# A Minibinder for a Paracoccaceae Hint Domain Protein

Target, a Hedgehog/Intein (Hint) domain-containing protein: MFAESISLAPPLKAPGKFKPALTHPGPQGFAGETVLRTIFGLRAVSRLVAGDLLLDTQNRMVELRGIRTYRAAPAEVVRVEPSAFGLGLAPGRLDRALVVGAGQKLGVCDWRTEILFSAPALSPASRLVDGVNLHHADCPVTLFELAFDDDTIITADGITTMISGSGA

Starting binder, 74 residues: SYDYYIDIFLYYLFDFLDEEMPEEISDEKIDRLFDYFLDWLFEINGKPVSDEEREELKELFKEKLEEVKERRRQ

Predicted structure:
């Protein structure tokens, strides 16, 4: 079950060619101040180390296998403004932008996902950009990319996100 | 024409999806999608669609929805 998800109204834009399935949706990762849940409480991603035990959205322990840091270009980064979460702030969500790599999958739970799937869906941040509620960064950002053995669904700043596993 | 607005609405409906596609959409959910489309169209045009036009528009909407689903499967 998704804790917090993005909710957007349909924008008006001209009909276009449907996009092919993305084979490379962009980099993943979080800005260093992003808060994740660990077995010892909330912790900024910049303070995590390999071996730390995080909590997934079902409160199961998942071991962090590694962290890679890198400087992402502005176009490779998406800022998710508080306005992306509907009319009001949910209790416990931080009142600041969530900053992620453009390929980071975020939970969407609005009328589209309810009708199409009867469930929330995950979408790369880049496909959610509207220039207002989600937009690219203005300057380079250092991103922290987490590694897990399996696909892992956690919350980042209280927002549902999926990190693809590195296991084969 | 309404054709143009349906294309925009359906593009928005599916644009956020990466590779996921719904298997089936029940008639009830299609009605709800159409109601959302009509609300959006009213907001843009400022005039409601007449009852007579509504039925024709709904059939066109359903036809185009199926076309989009088939296109995305390929």
């Amino acid at each position: 079950m998704f804790a917090e998800s993005i909710s957007l109204a349909p924008p008006l834009k001209a009909p276009g060619k449907f996009k092919p399935a993305l084979t490379h949706p962009g980099p993943q990762g979080f800005a260093g101040e992003t808060v994740l849940r660990t077995i010892f409480g909330l912790r900024a991603v910049s303070r995590l180390v390999a071996g730390d035990l995080l909590l997934d959205t079902q409160n199961r322990m998942v071991e962090l296998r590694g962290i890679r840091t890198y400087r992402a270009a502005p176009a490779e980064v998406v800022r998710v403004e508080p306005s992306a979460f509907g009319l009001g702030l949910a209790p416990g969500r931080l009142d600041r932008a969530l900053v992620v790599g453009a390929g980071q999958k975020l939970g969407v739970c609005d009328w589209r996902t309810e009708i199409l799937f009867s469930a929330p869906a995950l979408s790369p941040a880049s496909r959610l950009v509207d220039g207002v509620n989600l937009h690219h960064a203005d300057c380079p950002v250092t991103l922290f990319e987490l590694a897990f053995d399996d696909d892992t669904i956690i919350t980042a700043d209280g927002i549902t996100t999926m990190i693809s596993g590195s296991g084969a | 024409s309404y054709d143009y607005y349906i294309d925009i609405f359906l593009y928005y409906l599916f644009d956020f999806l990466d590779e996921e596609m719904p298997e089936e959409i029940s008639d009830e959910k299609i009605d709800r999608l159409f109601d959302y489309f009509l609300d959006w169209l009213f907001e843009i045009n400022g005039k409601p669609v007449s009852d007579e036009e509504r039925e024709e528009l709904k059939e066109l909407f359903k036809e185009k929805l199926e076309e989009v689903k088939e296109r995305r499967r390929q």

The target's site combined a largely hydrophobic helix (Trp111 to Phe117), a proline-rich loop (Leu8 to Ala21), and neighbouring strand and helix residues including Lys105, Ser123 and Arg127. All structures and binding outcomes here were computed, not measured. Each round mutated the template, the best binder so far.

## Round 1: Glu19Arg, Met21Leu, Pro22Asn

This variant was predicted to bind far less tightly than the template, and could not be placed confidently. The binder's Glu19 and Met21 had made little contact, but Pro22 had rested on target Leu116 and Phe117. A polar, more flexible asparagine may have loosened that loop.

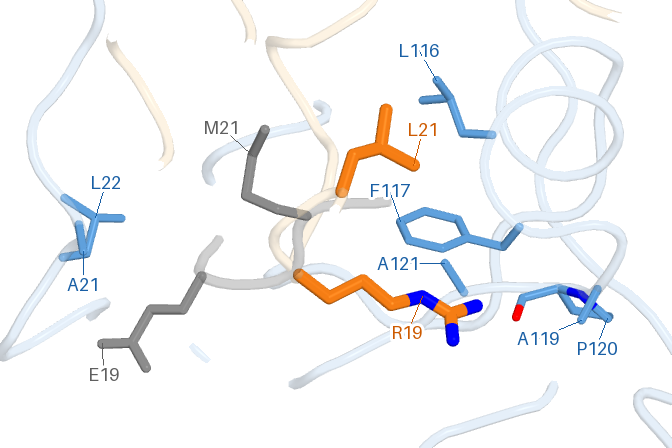
Glu19Arg and Met21Leu overlaid on the template's pose near target Leu116 and Phe117, with old side chains gray, new ones orange and target residues blue. Dashes in these pictures mark polar contacts in a single prediction; a bond that most other predictions lack is treated as absent in the text.

## Round 2: Tyr12Phe, Trp40Tyr

These mutations were flagged for a predicted affinity loss and gave no reliable pose. The binder's Tyr12 had packed between the target's loop and helix, hydrogen-bonding to its Ala9 backbone, while Trp40 only grazed the loop. Phenylalanine lacks tyrosine's hydroxyl, but neither change was tested alone.

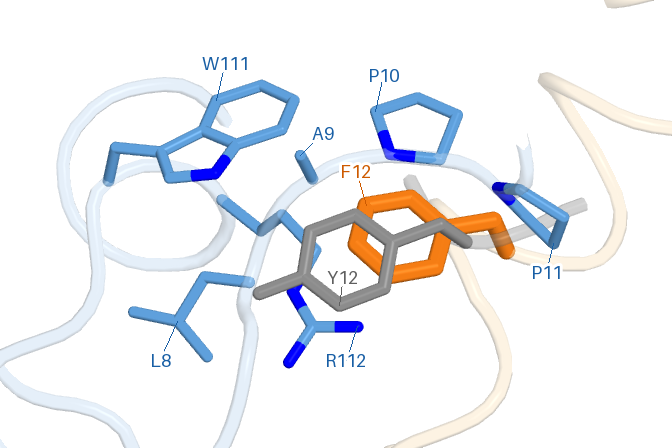
Tyr12Phe beside target Ala9, Pro11, Trp111 and Arg112.

## Round 3: Asp7Ser, Lys29Glu, Arg71Thr

The computed reading was a large loss in affinity, with the pose unresolved. The binder's Lys29 had hydrogen-bonded to target Ser118 and the Glu114 backbone. Glutamate cannot donate such bonds and may have been repelled by target Glu114. Contacts with the target's loop at binder positions 7 and 71 were also at stake.

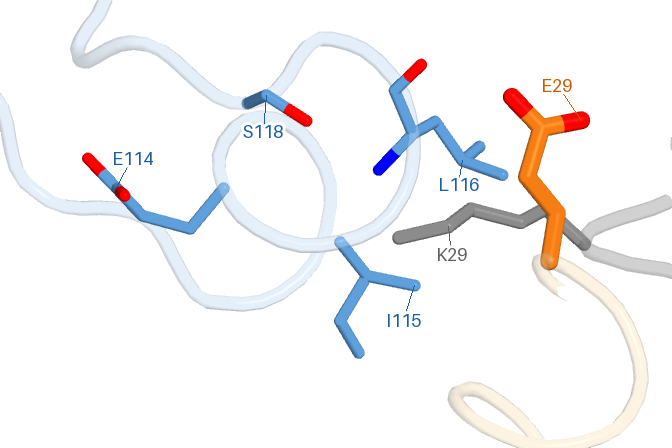
Lys29Glu near target Glu114, Ile115 and Ser118.

## Round 4: Phe9Ser, Leu10Tyr, Leu17Asp

The predicted effect on affinity was detrimental, and no dependable pose emerged. The binder's Phe9 and Leu17 had covered target Trp111 and Phe117 respectively, whereas Leu10 was marginal. Small polar replacements probably suited those aromatic surfaces poorly.

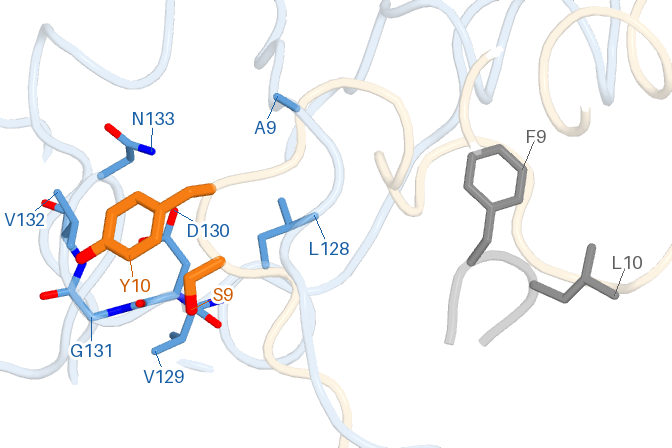
Phe9Ser and Leu10Tyr overlaid on the template's pose, with target Ala9 and Leu128 to Asn133.

## Round 5: Ile8Asn, Leu17Phe

The modelled complex was much weaker than the template's, its geometry uncertain. Asparagine removed a hydrophobic partner for target Pro15, while phenylalanine added bulk beside target Phe117. Either could have been responsible.

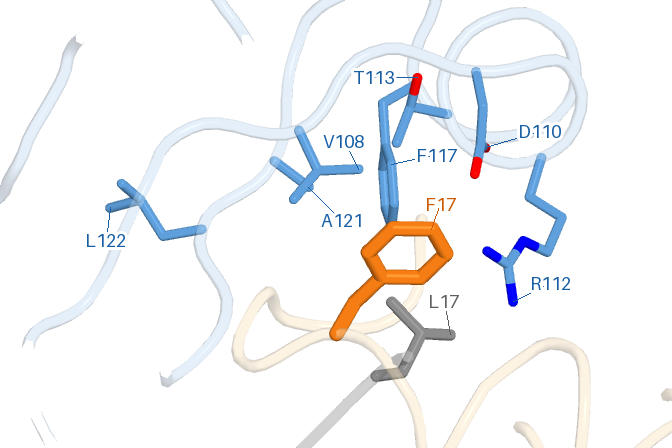
Leu17Phe among target Val108, Arg112, Thr113 and Phe117.

## Round 6: Ile25Val, Arg72Glu

This pair drew a flag for a large predicted affinity loss and could not be positioned reliably. The binder's Ile25 and Arg72 had only brushed target Leu116 and Phe18 respectively, so the contacts did not explain the result.

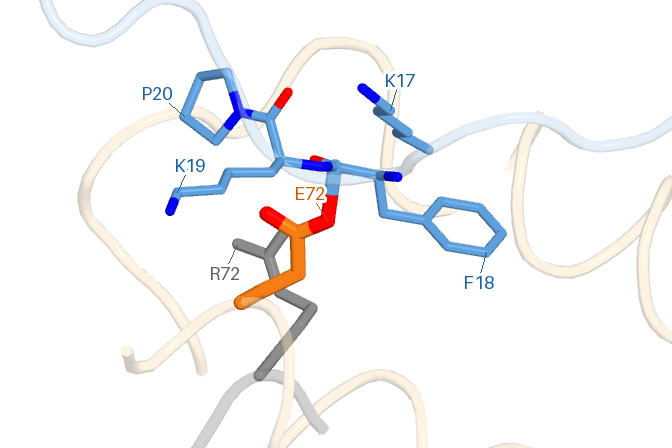
Arg72Glu near target Lys17, Phe18 and Lys19.

## Round 7: Asp7Thr, Tyr11Gly, Arg32Gln

The prediction pointed to a steep fall in affinity, without a trustworthy pose. Glycine removed the ring lying against target Phe18 and may have destabilized the binder's first helix. Neutral glutamine could not keep the salt bridge to target Glu114, and threonine altered a contact with target Pro15.

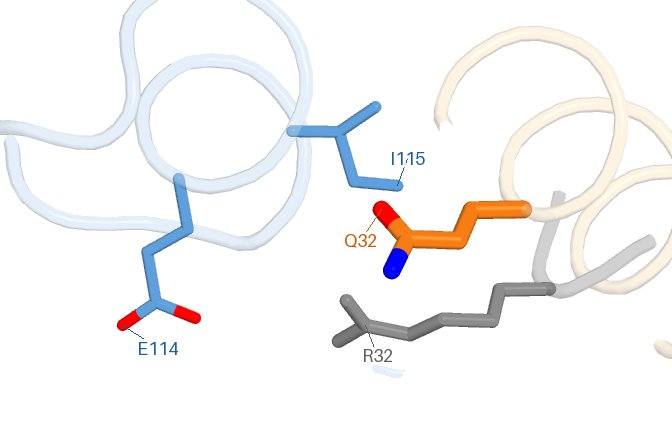
Arg32Gln beside target Glu114 and Ile115.

## Round 8: Phe16Pro, Leu17Phe

The predicted effect on affinity was strongly beneficial, and this variant became the template. The binder's Phe16 had packed against target Val108, Arg112 and Thr113. In a shifted pose, Phe17 took over that surface, stayed on target Phe117 and reached Leu116, Ala121 and Ser123. The binder's Pro16 kept the backbone hydrogen bond to target Ser123 and met Leu128.

Salt bridges formed from binder Asp15 to target Arg127 and from binder Glu19 to target Lys105. Binder Glu23 gained a backbone bond with target Leu116, although some packing elsewhere was lost. Leu17Phe had been part of a predicted loss in round 5, with Phe16 still present. Proline plausibly made room for the ring and stiffened the loop, but neither mutation was isolated.

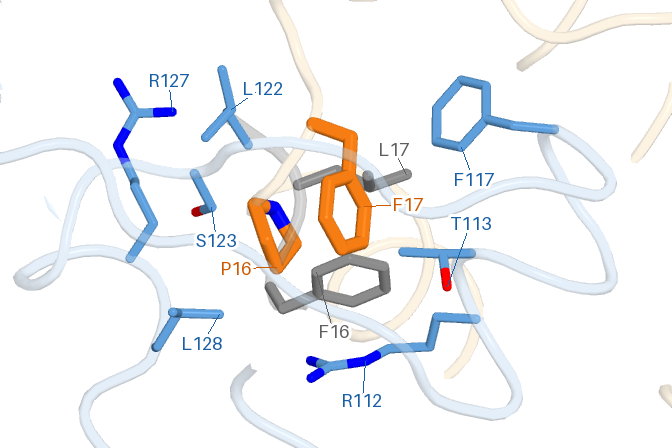
Phe16Pro and Leu17Phe with target Arg112, Phe117, Ser123 and Leu128.

## Round 9: Asp18Met, Tyr36His, Trp40Tyr

This variant was predicted to bind about as tightly as the template and was not retained. Methionine gave up a salt bridge to target Arg127, and histidine held target Trp111 but released Pro10. The binder's Tyr40 picked up target Pro10 and hydrogen-bonded to the Pro11 backbone, so gains and losses may have cancelled.

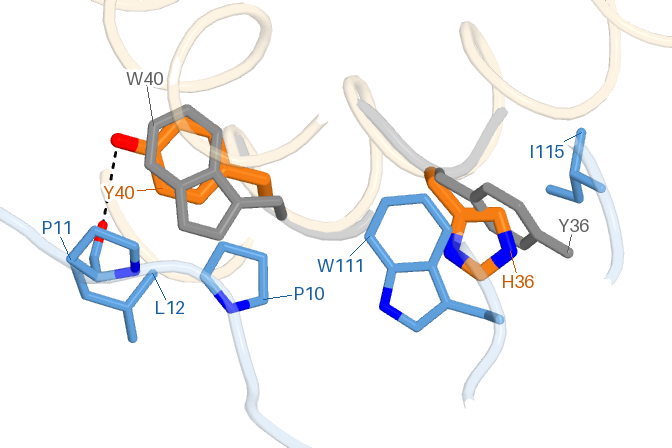
Trp40Tyr and Tyr36His near target Pro10, Pro11 and Trp111, with the old binder overlaid on the new pose.

## Round 10: Leu13Met, Glu20Asp, Tyr36Pro

A large affinity loss was flagged in the prediction, which yielded no confident placement. Proline removed a ring from target Pro10 and Trp111 and probably disrupted the binder's second helix. The other mutations altered packing on the target's helix, at Trp111, Arg112, Leu116 and Phe117.

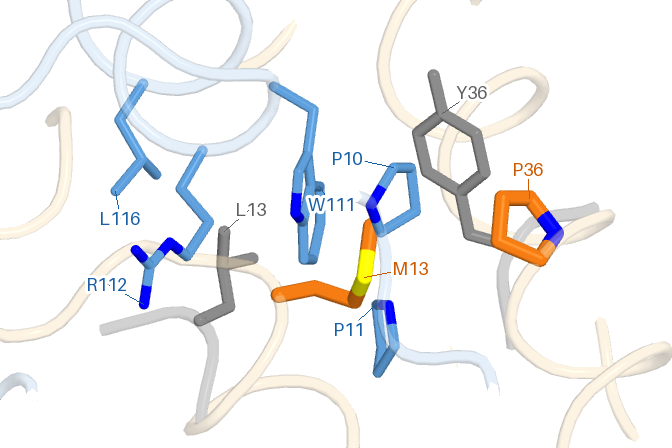
Leu13Met and Tyr36Pro overlaid on the template's pose near target Pro10, Trp111 and Leu116.

## Round 11: Tyr12Phe, Glu19Asp

The computed verdict was a large drop in affinity. The pose shifted, and the binder's Phe12 touched target Arg112 in place of Trp111. Aspartate, perhaps too short, lost the salt bridge to target Lys105. The bridge from binder Asp18 to target Arg127 also disappeared.

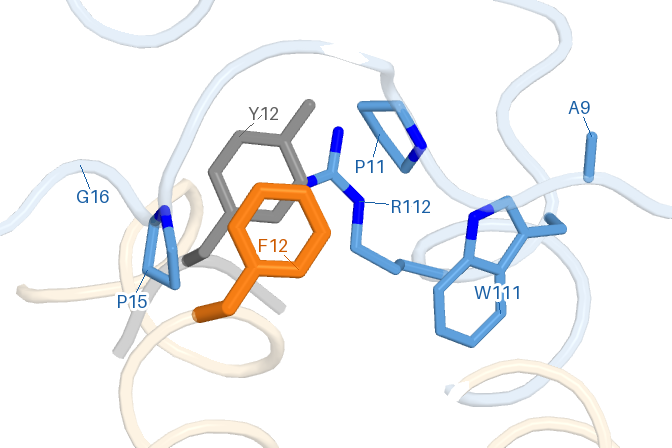
Tyr12Phe near target Pro11, Trp111 and Arg112.

## Round 12: Glu20Asp, Leu33Trp

The expected effect on affinity was severely detrimental, leaving the pose undetermined. The binder's Leu33 had fitted against target Trp111 and Ile115, where tryptophan may have been too bulky. Aspartate also brought its charge closer to the binder's backbone beside target Phe117.

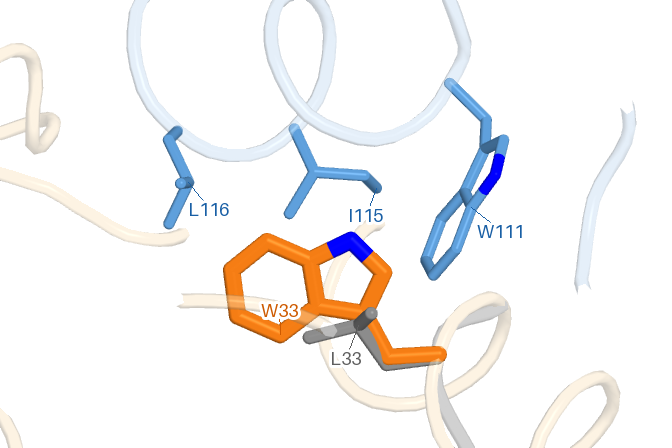
Leu33Trp overlaid on the template's pose beside target Trp111, Ile115 and Leu116.

## Round 13: Glu20Leu, Glu43Tyr, Ile44Ser

The modelled complex was tighter than the template's, and all three mutations were carried forward. Leucine kept the contact with target Phe117 while replacing a charge with hydrocarbon. Tyrosine packed against target Leu12 and Lys13, where glutamate had hardly reached, and serine merely skimmed the same loop. Better nonpolar coverage probably helped, though the credit could not be divided.

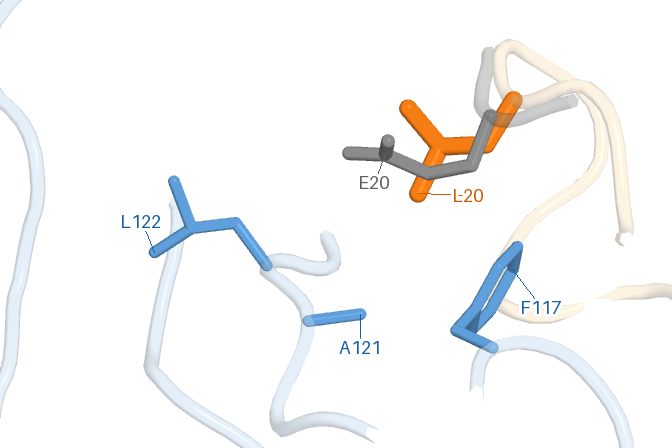
Glu20Leu beside target Phe117, Ala121 and Leu122.

## Round 14: Ile8Asn, Tyr36His

This combination was flagged for a predicted loss of affinity. Binder position 8 moved from target Phe18 to Pro15, and histidine again released target Pro10. Since Tyr36His had been tolerated in round 9, suspicion fell on the polar asparagine, although Tyr40 might have compensated in that earlier variant.

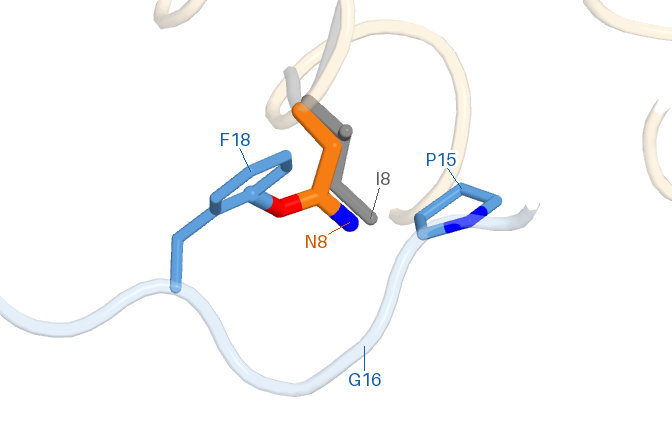
Ile8Asn near target Pro15, Gly16 and Phe18.

## Round 15: Tyr12Phe, Asn45His

The model indicated lower affinity. The binder's Phe12 added contacts with target Leu8 and Pro10, and His45 grazed target Leu12, but the pose shifted and binder Lys29 lost its hydrogen bond to the target's Ile115 backbone. Every Tyr12Phe variant had fared worse, even where the template lacked the bond to target Ala9, so that bond was not a sufficient explanation.

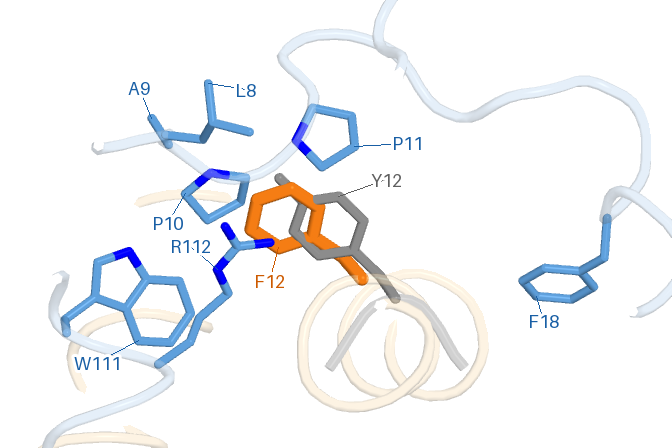
Tyr12Phe among target Leu8, Pro10, Pro11 and Trp111.

## Round 16: Asp15Gln, Leu33Met, Tyr43Met

The predicted effect on affinity was highly detrimental. Glutamine lost the salt bridge to target Arg127, while the methionines at binder positions 33 and 43 lost target Trp111 and Lys13 respectively. The bridge to target Lys105 and the backbone bond with target Leu116 also vanished, suggesting a general loosening.

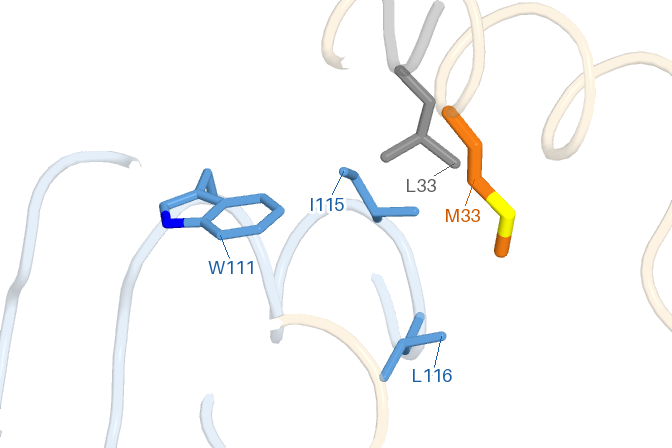
Leu33Met beside target Trp111, Ile115 and Leu116.

## The resulting binder

The best design, from round 13: SYDYYIDIFLYYLFDPFDELMPEEISDEKIDRLFDYFLDWLFYSNGKPVSDEEREELKELFKEKLEEVKERRRQ

It carried Phe16Pro, Leu17Phe, Glu20Leu, Glu43Tyr and Ile44Ser, and was predicted to bind far better than the starting binder, with a confidently modelled interface.

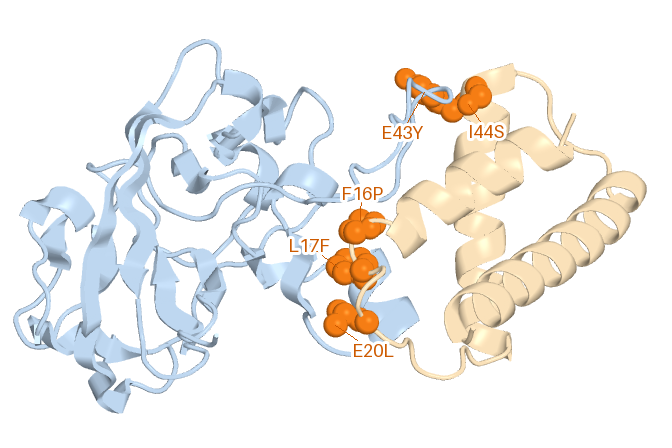
The whole final complex, with the target pale blue, the binder pale orange and side chains differing from the start as orange spheres.

## What the target favored

The predictions favored hydrophobic coverage of the target's helix. The binder's Phe17, paired with Pro16, lay between target Val108, Phe117 and Ala121, with binder Leu20 alongside. Binder Phe9, Leu13 and Leu33 covered target Trp111. Against the target's proline-rich loop, the preferred side chains were isoleucine at binder position 8 and aromatics at 11, 12, 36, 40 and 43, with tyrosine preferred to phenylalanine at 12.

Complementary polar groups completed the modelled interface: binder Asp15 and Glu19 faced target Arg127 and Lys105, while binder Lys29 and Arg32 engaged the region around target Glu114. The predictions disfavored variants that shortened, neutralized or reversed these charged side chains, made hydrophobic contacts polar, replaced Leu33, or put glycine or proline within the binder's helices. Because mutations always came in groups, each single-position preference remained an inference.